# Redesigning a Minibinder Against a CpXC Domain, Edit by Edit

The target is a CpXC domain-containing protein from Pseudobacteroides cellulosolvens.

Target sequence: MEIDYKVIYAVKCPKCRKKADAVMGGPGVPAGTYREPVHKLRAKLIQCNNCGLIKQLSDENWNDYELWYKTKLKGHSLWAVNEEVLDYMIEWFSQKILKPYDEFERSVVETYPKWMITNKDKTLKKLIKLKQNIT

Starting binder: NKDKILFMLVAQNFLMRMGDLIESQGEDAKITKKNVDEFFKKIIKDAKKKSKKLYKKVKKFKELLESRMKNNGGKISLPEAQEVILEALNQ

A model of the two together, with the target as the first chain:
């Protein structure tokens, strides 16, 4: 059985510090320990197209990465795991004057940390700056 | 693919809110069942009304968090919650 790991995080390359891909997930078989028999999905591979690094991650260092899209706002960490999610966050925050979302999408907005909502114009500005820093 | 993006947004927002809560309580603080229940109460009910696929992912995310917490003395760390997000996404 193969598990589909199509989620890519944007991270800082551990070698050159430029933007790199972290492939999230594991092989198509359960990879748990005898104490955790369920399948564990982890950061498995960092691939940097800038310097050519390919780094395999193990059970001991699977969370040893830094997100590319990370900043601070009002003393809080503001981040997005990849560009796709970042783009959607920008859409949410830029639609303050647009057509209302349906009831469910409003519930999703309510899951944002309160400090993002109370500072929505600054949040949007920070999100746009995060996207622009990808050159 | 909108359901996948919306799920990732919910999951990411969970991590940001829990991260702020935990940082205010000290370095060793962990996410509790109360934190999980309060976060998911409204979103699960509304997801059920909108999208069966998204509802299943959000519900599975909560269930996996609770399962991990049961095996860890009723708490879960941020790195463990991140693993659960990926697991729920692949359901």
């Amino acid at each position: 059985m193969e598990i589909d790991y199509k989620v890519i995080y944007a991270v800082k390359c551990p070698k050159c510090r430029k933007k790199a891909d972290a492939v999230m997930g594991g092989p198509g078989v359960p990879a748990g320990t005898y104490r955790e028999p369920v399948h564990k999905l982890r950061a498995k591979l960092i691939q940097c197209n800038n310097c050519g690094l390919i780094k395999q991650l193990s059970d001991e260092n699977w969370n040893d990465y830094e997100l590319w899209y990370k900043t601070k706002l009002k003393g809080h960490s503001l981040w997005a795991v990849n560009e796709e999610v970042l783009d959607y966050m920008i859409e949410w925050f830029s639609q303050k004057i647009l057509k209302p979302y349906d009831e469910f999408e409003r519930s999703v907005v309510e899951t944002y940390p309160k400090w993002m909502i109370t500072n929505k114009d600054k949040t949007l500005k920070k999100l746009i700056k995060l996207k622009q820093n990808i050159t | 693919n909108k359901d996948k993006i919306l799920f990732m947004l919910v999951a990411q927002n969970f991590l940001m809110r829990m991260g702020d809560l935990i940082e205010s309580q000290g370095e060793d603080a962990k996410i509790t069942k109360k934190n999980v229940d309060e976060f998911f109460k409204k979103i699960i009910k509304d997801a059920k009304k909108k999208s069966k696929k998204l509802y299943k992912k959000v519900k599975k995310f909560k269930e996996l968090l609770e399962s991990r917490m049961k095996n860890n003395g009723g708490k879960i760390s941020l790195p463990e919650a991140q693993e659960v997000i990926l697991e729920a996404l692949n359901q």

Every structure and every binding outcome below is a computer prediction; nothing here has been measured in the lab.

## Asn13Val and Glu87Val

Asn13 sits on the binder's first helix, where it hydrogen-bonds to the target's Thr111 and packs against Thr111 and Tyr112. Glu87, on the fourth helix, rests on the target's Leu41. Both become valine.

The pair is predicted to weaken binding, so the starting design remains the current lead. Val13 still packs on Thr111 and Tyr112 but has no polar group to replace the hydrogen bond, which probably costs something. Val87 makes no steady contact with the target. The two edits came together, so their shares can't be separated.

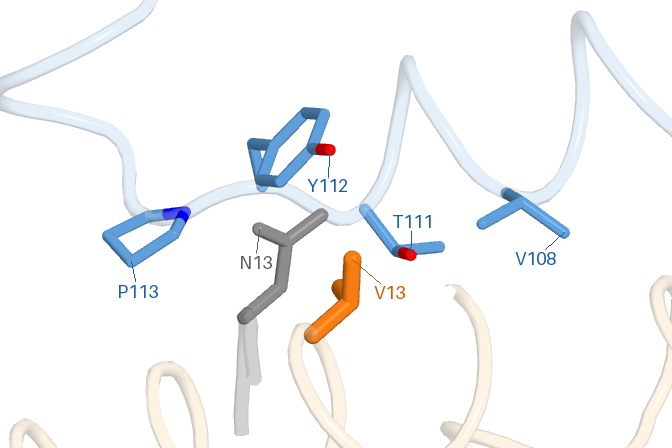
Close-up of Asn13Val, with the old side chain in gray, the new one in orange and the target's Val108, Thr111, Tyr112 and Pro113 in blue. Each close-up shows one of several predicted models, with close polar atoms joined by dashes; the description keeps to bonds found in a majority of the models.

## Lys2Glu, Leu9Phe and Asp20Gly

All three edits fall on the first helix. Lys2 forms a salt bridge with the target's Glu105. Leu9 packs into a greasy cluster of Tyr88, Met89, Trp92, Val108 and Tyr112. Asp20 hydrogen-bonds to His76 and Trp115.

This round is predicted to weaken binding, and the current lead stands. Glu2 now puts a negative charge near Glu105, also negative, which likely repels it. Phe9 keeps Tyr88, Val108 and Tyr112 but loses Met89 and Trp92, and Gly20 has no side chain to reach the target. The binder's pose also shifts, so no single edit can take the blame.

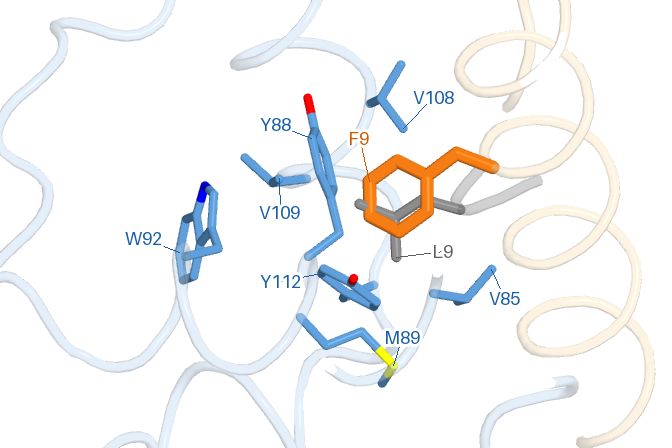
Close-up of Leu9Phe, with the target's Val85, Tyr88, Met89, Trp92, Val108, Val109 and Tyr112.

## Lys2Gln and Leu86Met

Here Lys2, the partner of the target's Glu105, becomes neutral glutamine. Leu86, on the fourth helix, packs on the target's Met24, Leu41 and Arg42, and is exchanged for methionine.

Predicted binding is about unchanged, and the current lead is kept. Gln2 makes no steady contact, and Met86 holds on to Leu41 alone. The contacts lost don't explain why the prediction barely moves; perhaps neither position carries much weight here.

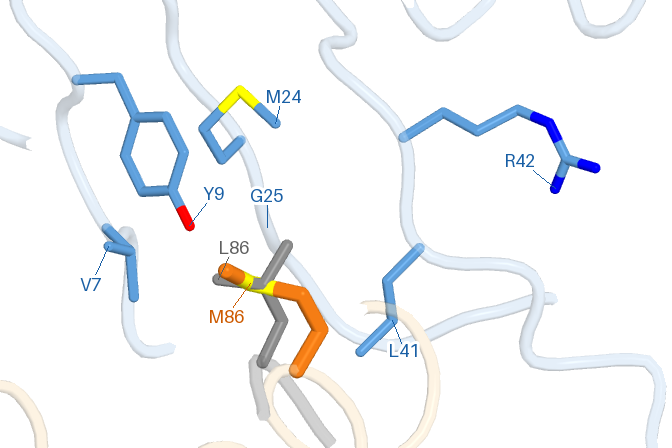
Close-up of Leu86Met, with the target's Val7, Tyr9, Met24, Gly25, Leu41 and Arg42.

## Ile5Arg, Met16Glu and Lys50Val

Ile5 and Met16 both lie on the first helix: Ile5 packs on the target's Glu84 and Tyr88, Met16 on Trp79, Pro113 and Met116. Lys50, on the second helix, pairs with Asp102 and lies against Phe104.

Together these edits are predicted to weaken binding sharply, and none is carried forward. Arg5 still touches Glu84 and Tyr88. Glu16 gains a hydrogen bond to Trp79 but loses Met116, while Val50 touches Asp102 and Phe104 without the salt bridge. Placing charge where greasy side chains sat, and removing it where it had a partner, is a likely reason for the large drop.

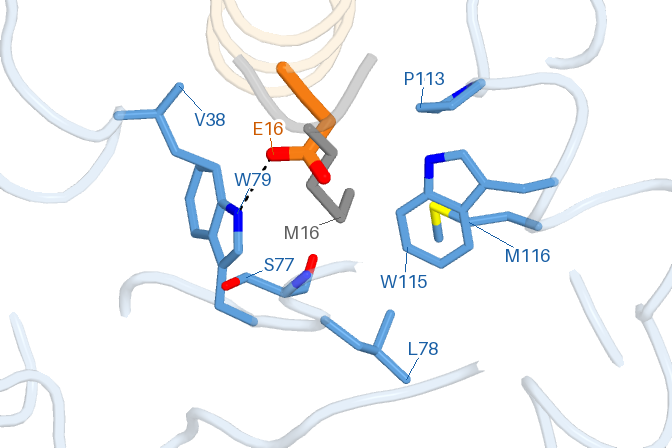
Close-up of Met16Glu, with the target's Val38, Ser77, Leu78, Trp79, Pro113, Trp115 and Met116.

## Leu9Ala and Lys50Arg

Leu9 returns, this time cut down to alanine from a side chain that touches the target's Tyr88, Met89, Trp92, Val108 and Tyr112. Lys50, bridged to Asp102 and packed on Phe104, becomes arginine.

The round is predicted to weaken binding, leaving the current lead in place. Ala9 reaches only Tyr88, whereas Arg50 keeps both of its predecessor's contacts. The small alanine probably leaves the greasy cluster underfilled, though the two edits weren't tried apart.

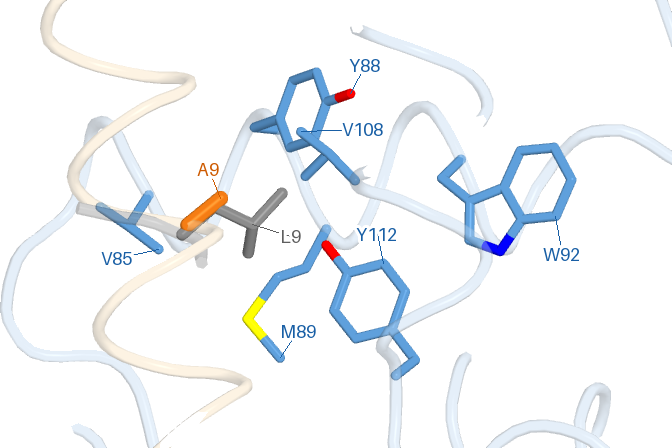
Close-up of Leu9Ala, with the target's Val85, Tyr88, Met89, Trp92, Val108 and Tyr112.

## Leu9Phe, Glu83Gln and Leu89Asn

Leu9Phe reappears with new company. Glu83, on the fourth helix, forms a salt bridge with the target's Arg42 and also packs on Trp62. Leu89, on the same helix, packs on Val7.

Binding is again predicted to weaken, so the current lead doesn't change. Phe9 misses Met89 and Trp92, as before. Gln83 turns to Pro27 and Gly28, with a hydrogen bond to the backbone of Gly28, but being neutral it can't replace the salt bridge. Asn89 keeps Val7 and adds a hydrogen bond to the backbone of Lys6. The pose shifts too, which blurs the cause.

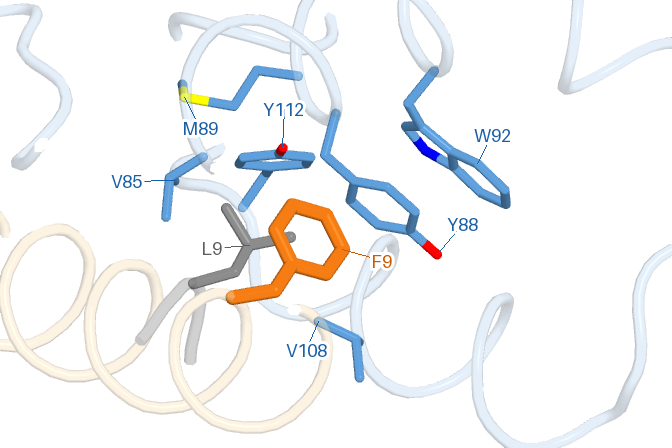
Close-up of Leu9Phe, with the target's Val85, Tyr88, Met89, Trp92, Val108 and Tyr112.

## Ile5Lys and Phe39Tyr

Ile5 packs on the target's Glu84 and Tyr88, and now becomes lysine. Phe39, on the second helix, packs on Thr111 and becomes tyrosine.

The prediction is weaker binding, and the current lead holds. Lys5 has no steady contact with the target, while Tyr39 still packs on Thr111. Losing a greasy side chain beside Tyr88 is the more visible change, though the paired edit leaves some doubt.

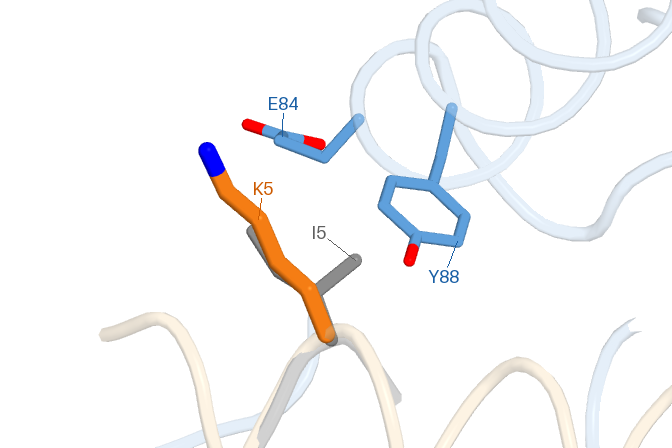
Close-up of Ile5Lys, with the target's Glu84 and Tyr88.

## Gly19Glu and Leu89Tyr

Gly19, on the first helix, has no steady contact with the target. Leu89, near the end of the fourth helix, packs on the target's Val7. They become glutamate and tyrosine.

This pair is predicted to strengthen binding, and both edits are carried forward in a new current lead. Glu19 hydrogen-bonds to Trp79 and packs on it. Tyr89 keeps Val7, also packs on Lys6 and hydrogen-bonds to that residue's backbone. Two side chains that reach further and offer polar groups may explain the gain, but the round doesn't say which matters more.

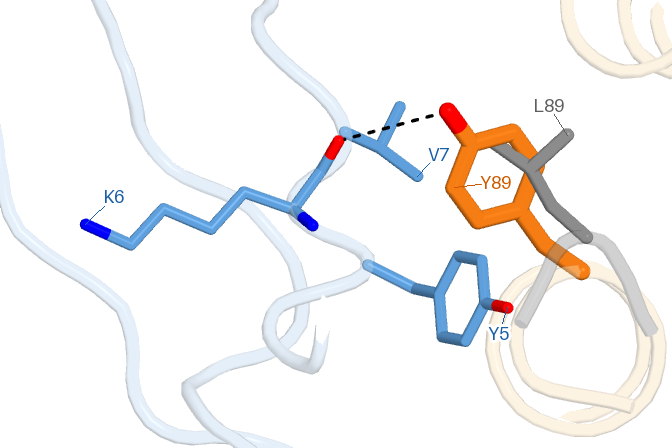
Close-up of Leu89Tyr, with the target's Tyr5, Lys6 and Val7.

## Glu19Gly, Asp46Gly and Asn71Ser

Glu19 reverts to glycine, giving up Trp79. Asp46, on the second helix, hydrogen-bonds to the target's Ser107 and packs on Glu103 and Phe104, despite sharing Glu103's negative charge. Asn71, on the third helix, has no steady contact.

The set is predicted to weaken binding and is dropped. Gly19 contacts nothing steadily, Gly46 only grazes Glu103 and Phe104, and Ser71 is as idle as the asparagine. The loss of polar side chains facing Trp79 and Ser107 is a reasonable suspect, with no way to divide it.

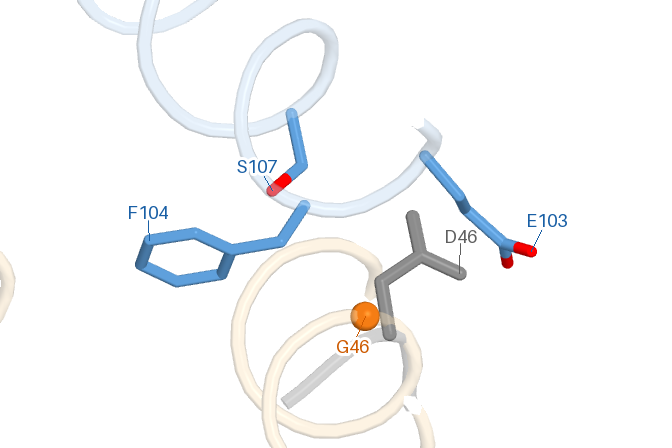
Close-up of Asp46Gly, with the target's Glu103, Phe104 and Ser107.

## Leu6Tyr, Val10Trp and Asp20Val

Three first-helix positions change. Leu6 packs on the target's Tyr88, Trp92 and Phe104; Val10 packs on Phe104 and Val108; Asp20 hydrogen-bonds to His76 and Trp115.

The outcome is predicted to be weaker binding, so the current lead stays. Tyr6 and Trp10 actually add contacts, including hydrogen bonds to Glu105 and to the backbone of Ser107. Val20, by contrast, barely reaches His76 and Trp115, and has no polar group for hydrogen bonding. That loss may contribute, but the new contacts elsewhere leave the result only partly explained.

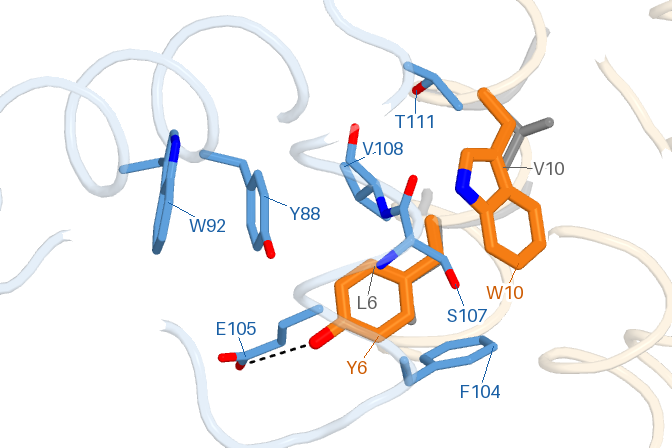
Close-up of Leu6Tyr and Val10Trp, with the target's Tyr88, Trp92, Phe104, Glu105, Ser107, Val108 and Thr111.

## Glu27Ser, Pro79Ala and Tyr89Val

Glu27 lies in a loop, away from steady contact. Pro79, on the fourth helix, only grazes the target's Trp62 and Asn63. Tyr89 hydrogen-bonds to the backbone of Lys6 and packs on Lys6 and Val7.

Predicted binding stays about level, and the current lead is retained. Ser27 and Ala79 make no steady contact, while Val89 keeps Val7 alone. The pose shifts and new contacts form elsewhere, among them a salt bridge from Lys2 to Glu105, which may offset what Tyr89 gave up.

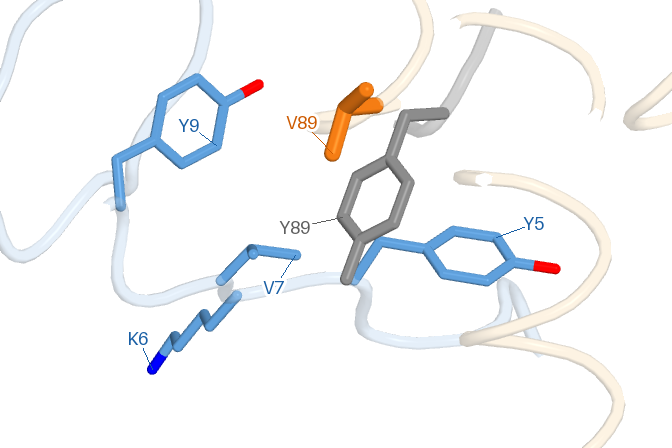
Close-up of Tyr89Val, with the target's Tyr5, Lys6, Val7 and Tyr9.

## Lys42Gln and Gln82Phe

Lys42, on the second helix, forms a salt bridge with the target's Glu110 and packs on Ser107. Gln82, on the fourth, packs on Trp62.

These edits are predicted to weaken binding, and neither is kept. Gln42 only brushes Ser107 and, being neutral, can't pair with Glu110, a likely cost. Phe82 trades Trp62 for Tyr9 and Tyr65, so its own effect remains unclear.

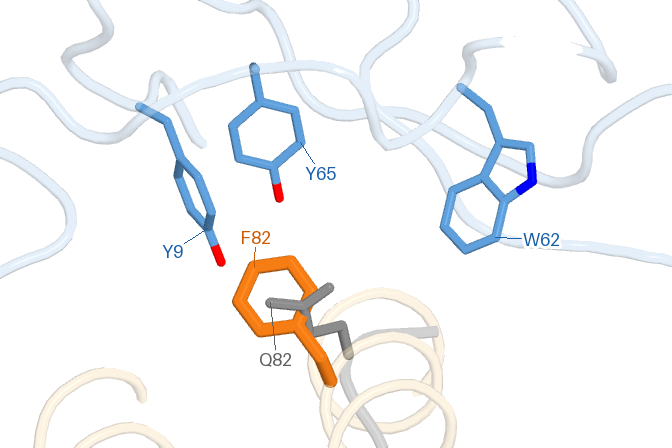
Close-up of Gln82Phe, with the target's Tyr9, Trp62 and Tyr65.

## Glu19Gly, Ile85Val and Tyr89Val

Glu19, bonded to the target's Trp79, goes back to glycine, and Tyr89, resting on Lys6 and Val7, becomes valine. Ile85, on the fourth helix without steady target contact, also becomes valine.

Binding is predicted to hold about steady, and the current lead remains. Gly19 barely meets Tyr34, Val89 keeps only Val7, and Val85 is still without contact. As the pose shifts, Lys2 pairs with Glu105 and Leu6 gains Glu105 and Val108, possibly covering the losses.

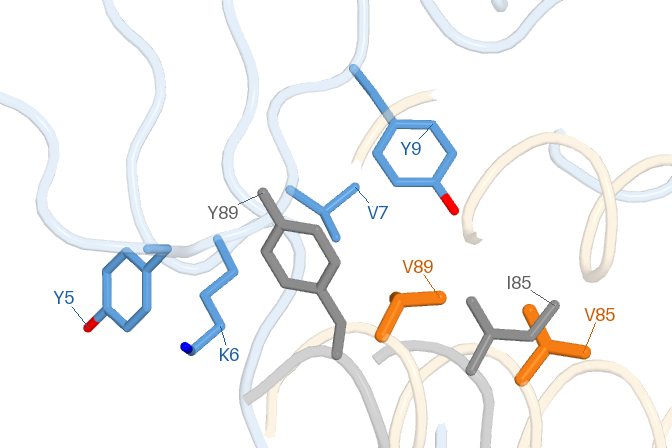
Close-up of Tyr89Val and Ile85Val, with the target's Tyr5, Lys6, Val7 and Tyr9.

## Asp20Glu, Ile43Leu and Lys50Arg

Asp20 hydrogen-bonds to the target's His76 and Trp115. Ile43, on the second helix, packs on Ser107 and Thr111. Lys50 bridges Asp102 and packs on Phe104.

This set is predicted to strengthen binding, and all three edits enter the new current lead. Glu20 packs on Trp115 without the earlier hydrogen bonds. Leu43 touches Phe104 and Val108 as well as Ser107 and Thr111, and Arg50 repeats lysine's contacts. The extra greasy contact at position 43 is a plausible source of the gain, though the edits were never separated.

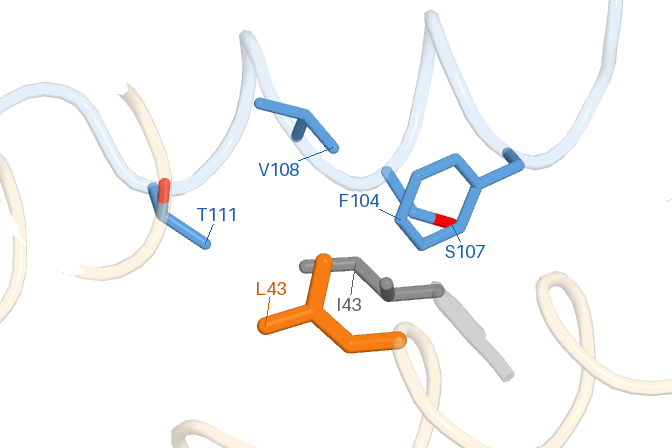
Close-up of Ile43Leu, with the target's Phe104, Ser107, Val108 and Thr111.

## Leu6Ile, Leu9Ala and Gln12Trp

In the new lead, Leu6 packs on the target's Tyr88, Phe104, Glu105 and Val108, and Leu9 on Tyr88, Met89, Val108 and Tyr112. Gln12 hydrogen-bonds to the backbone of Trp79 and Val81 and packs on Trp79 and Ala80.

Predicted binding weakens sharply, and the current lead is untouched. Ile6 keeps only Phe104 and Glu105, and Ala9 only Tyr88. Trp12 packs on Tyr9, Trp79, Val81 and Val85 but loses both backbone hydrogen bonds. Lost packing and lost polar contacts probably add up, in a pose that also shifts.

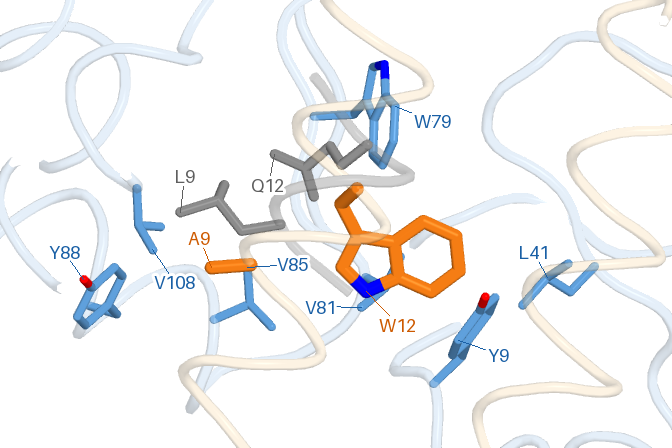
Close-up of Gln12Trp and Leu9Ala, with the target's Tyr9, Leu41, Trp79, Val81, Val85, Tyr88 and Val108.

## Lys4Leu, Leu9Phe and Asn13Phe

Lys4, early in the first helix, hydrogen-bonds to the backbone of the target's Lys6 and packs on Val7. Leu9 sits in its greasy cluster, and Asn13 hydrogen-bonds to Thr111 while packing on Thr111 and Tyr112.

The trio is predicted to weaken binding and goes no further. Phe9 keeps all four of leucine's partners this time. Leu4 only skims Tyr5, Lys6 and Val7, and Phe13 moves to Met89, Tyr112, Pro113 and Met116. Neither greasy replacement can make the old side chain's hydrogen bond, which is a likely part of the cost.

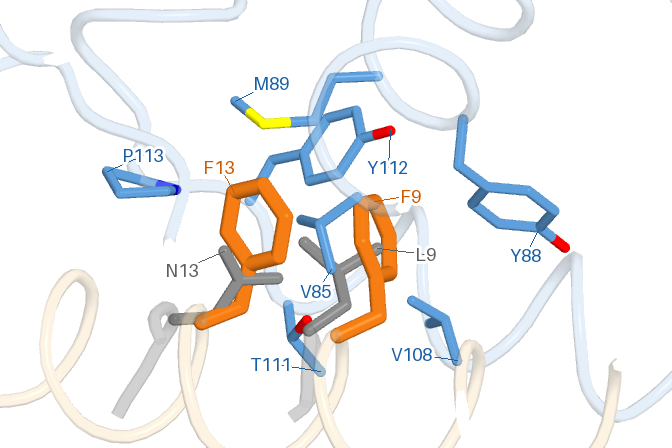
Close-up of Leu9Phe and Asn13Phe, with the target's Val85, Tyr88, Met89, Val108, Thr111, Tyr112 and Pro113.

## Glu19Gly, Lys53Glu and Tyr89Val

Glu19 again gives up the target's Trp79. Lys53, on the third helix, hydrogen-bonds to the backbone of Met1 and packs on Met1 and Glu2. Tyr89 now packs on Val7 and Tyr9, with a hydrogen bond to Tyr9.

This combination is predicted to weaken binding, so the current lead survives. Gly19 barely meets Tyr34, Glu53 barely meets Glu2, and Val89 barely meets Tyr5. Three contacts thin out at once, and the round can't rank them.

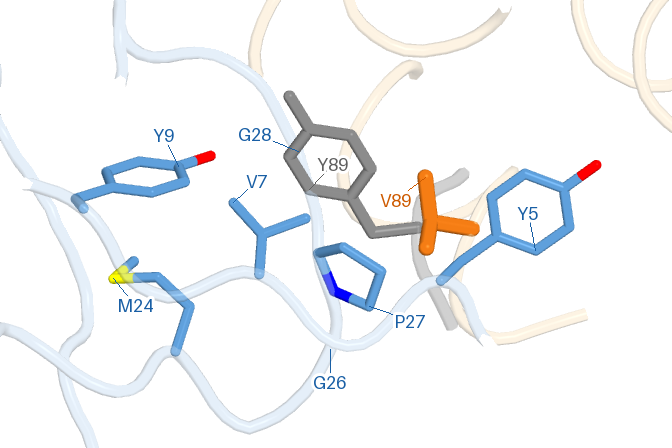
Close-up of Tyr89Val, with the target's Tyr5, Val7, Tyr9, Met24, Gly26, Pro27 and Gly28.

## Leu9Val and Lys53Asp

Leu9, packed on the target's Tyr88, Met89, Val108 and Tyr112, is trimmed to valine. Lys53, bonded to Met1's backbone and lying against Met1 and Glu2, becomes aspartate.

Predicted binding is about unchanged, and the current lead isn't replaced. Val9 loses only Met89, while Asp53 has no steady contact. Valine may still be large and greasy enough for this spot.

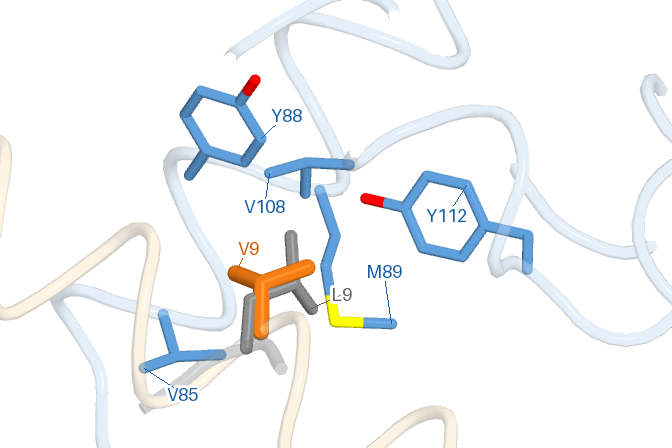
Close-up of Leu9Val, with the target's Val85, Tyr88, Met89, Val108 and Tyr112.

## The final design

The best design is the lead formed by Asp20Glu, Ile43Leu and Lys50Arg on top of Gly19Glu and Leu89Tyr. It is predicted to bind far more strongly than the starting design.

Final binder: NKDKILFMLVAQNFLMRMEELIESQGEDAKITKKNVDEFFKKLIKDAKKRSKKLYKKVKKFKELLESRMKNNGGKISLPEAQEVILEAYNQ

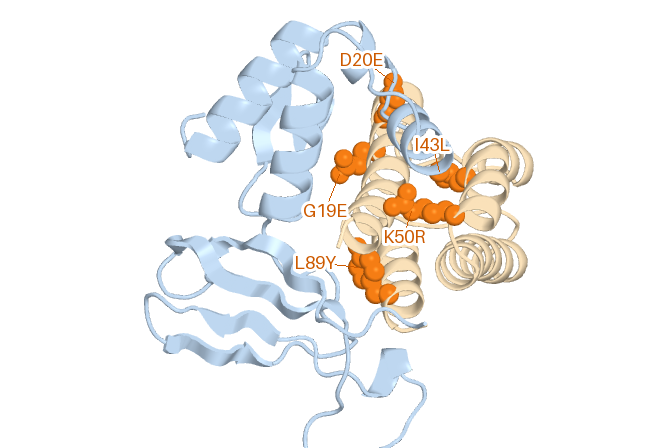
The whole final complex, with the target in pale blue, the binder in pale orange and the side chains that differ from the start as orange spheres.

## What this target wants from a binder

The predictions favor a greasy stripe along the first helix, facing the target's Tyr88, Phe104, Val108 and Tyr112. Leu9 is its best-tested position: alanine and phenylalanine appear only in rounds that lose ground, while valine appears in one that holds level. A medium-sized greasy side chain seems the safe choice. Ile5 and Met16 also look best left greasy, since charged replacements came only with losses. On the second helix, leucine at position 43 fits the same pattern, touching Phe104 and Val108.

Around that stripe, polar side chains with a clear partner look worth keeping. Asn13 bonds to Thr111, and Gln12 to the backbone of Trp79 and Val81; greasy substitutes at both positions came with predicted losses. At position 20 an acid is favored over glycine or valine, near Trp115. Lys42 faces Glu110, and a positive charge at position 50 faces Asp102, where either lysine or arginine makes the contact.

Some positions look more forgiving. Glu19 and Tyr89 arrived with a gain, yet reverting 19 to glycine and changing 89 to valine together, alongside a quiet edit, left the prediction level. Losing Lys2's salt bridge also cost little when glutamine replaced it, although glutamate, which sets like charges together, came with a loss. Lys53 gave mixed results with acidic replacements.

The main things to avoid are charge in the greasy stripe, side chains too small to fill it, and greasy swaps that give up a hydrogen bond. Because nearly every edit traveled with others, these are leanings drawn from predictions, not settled rules.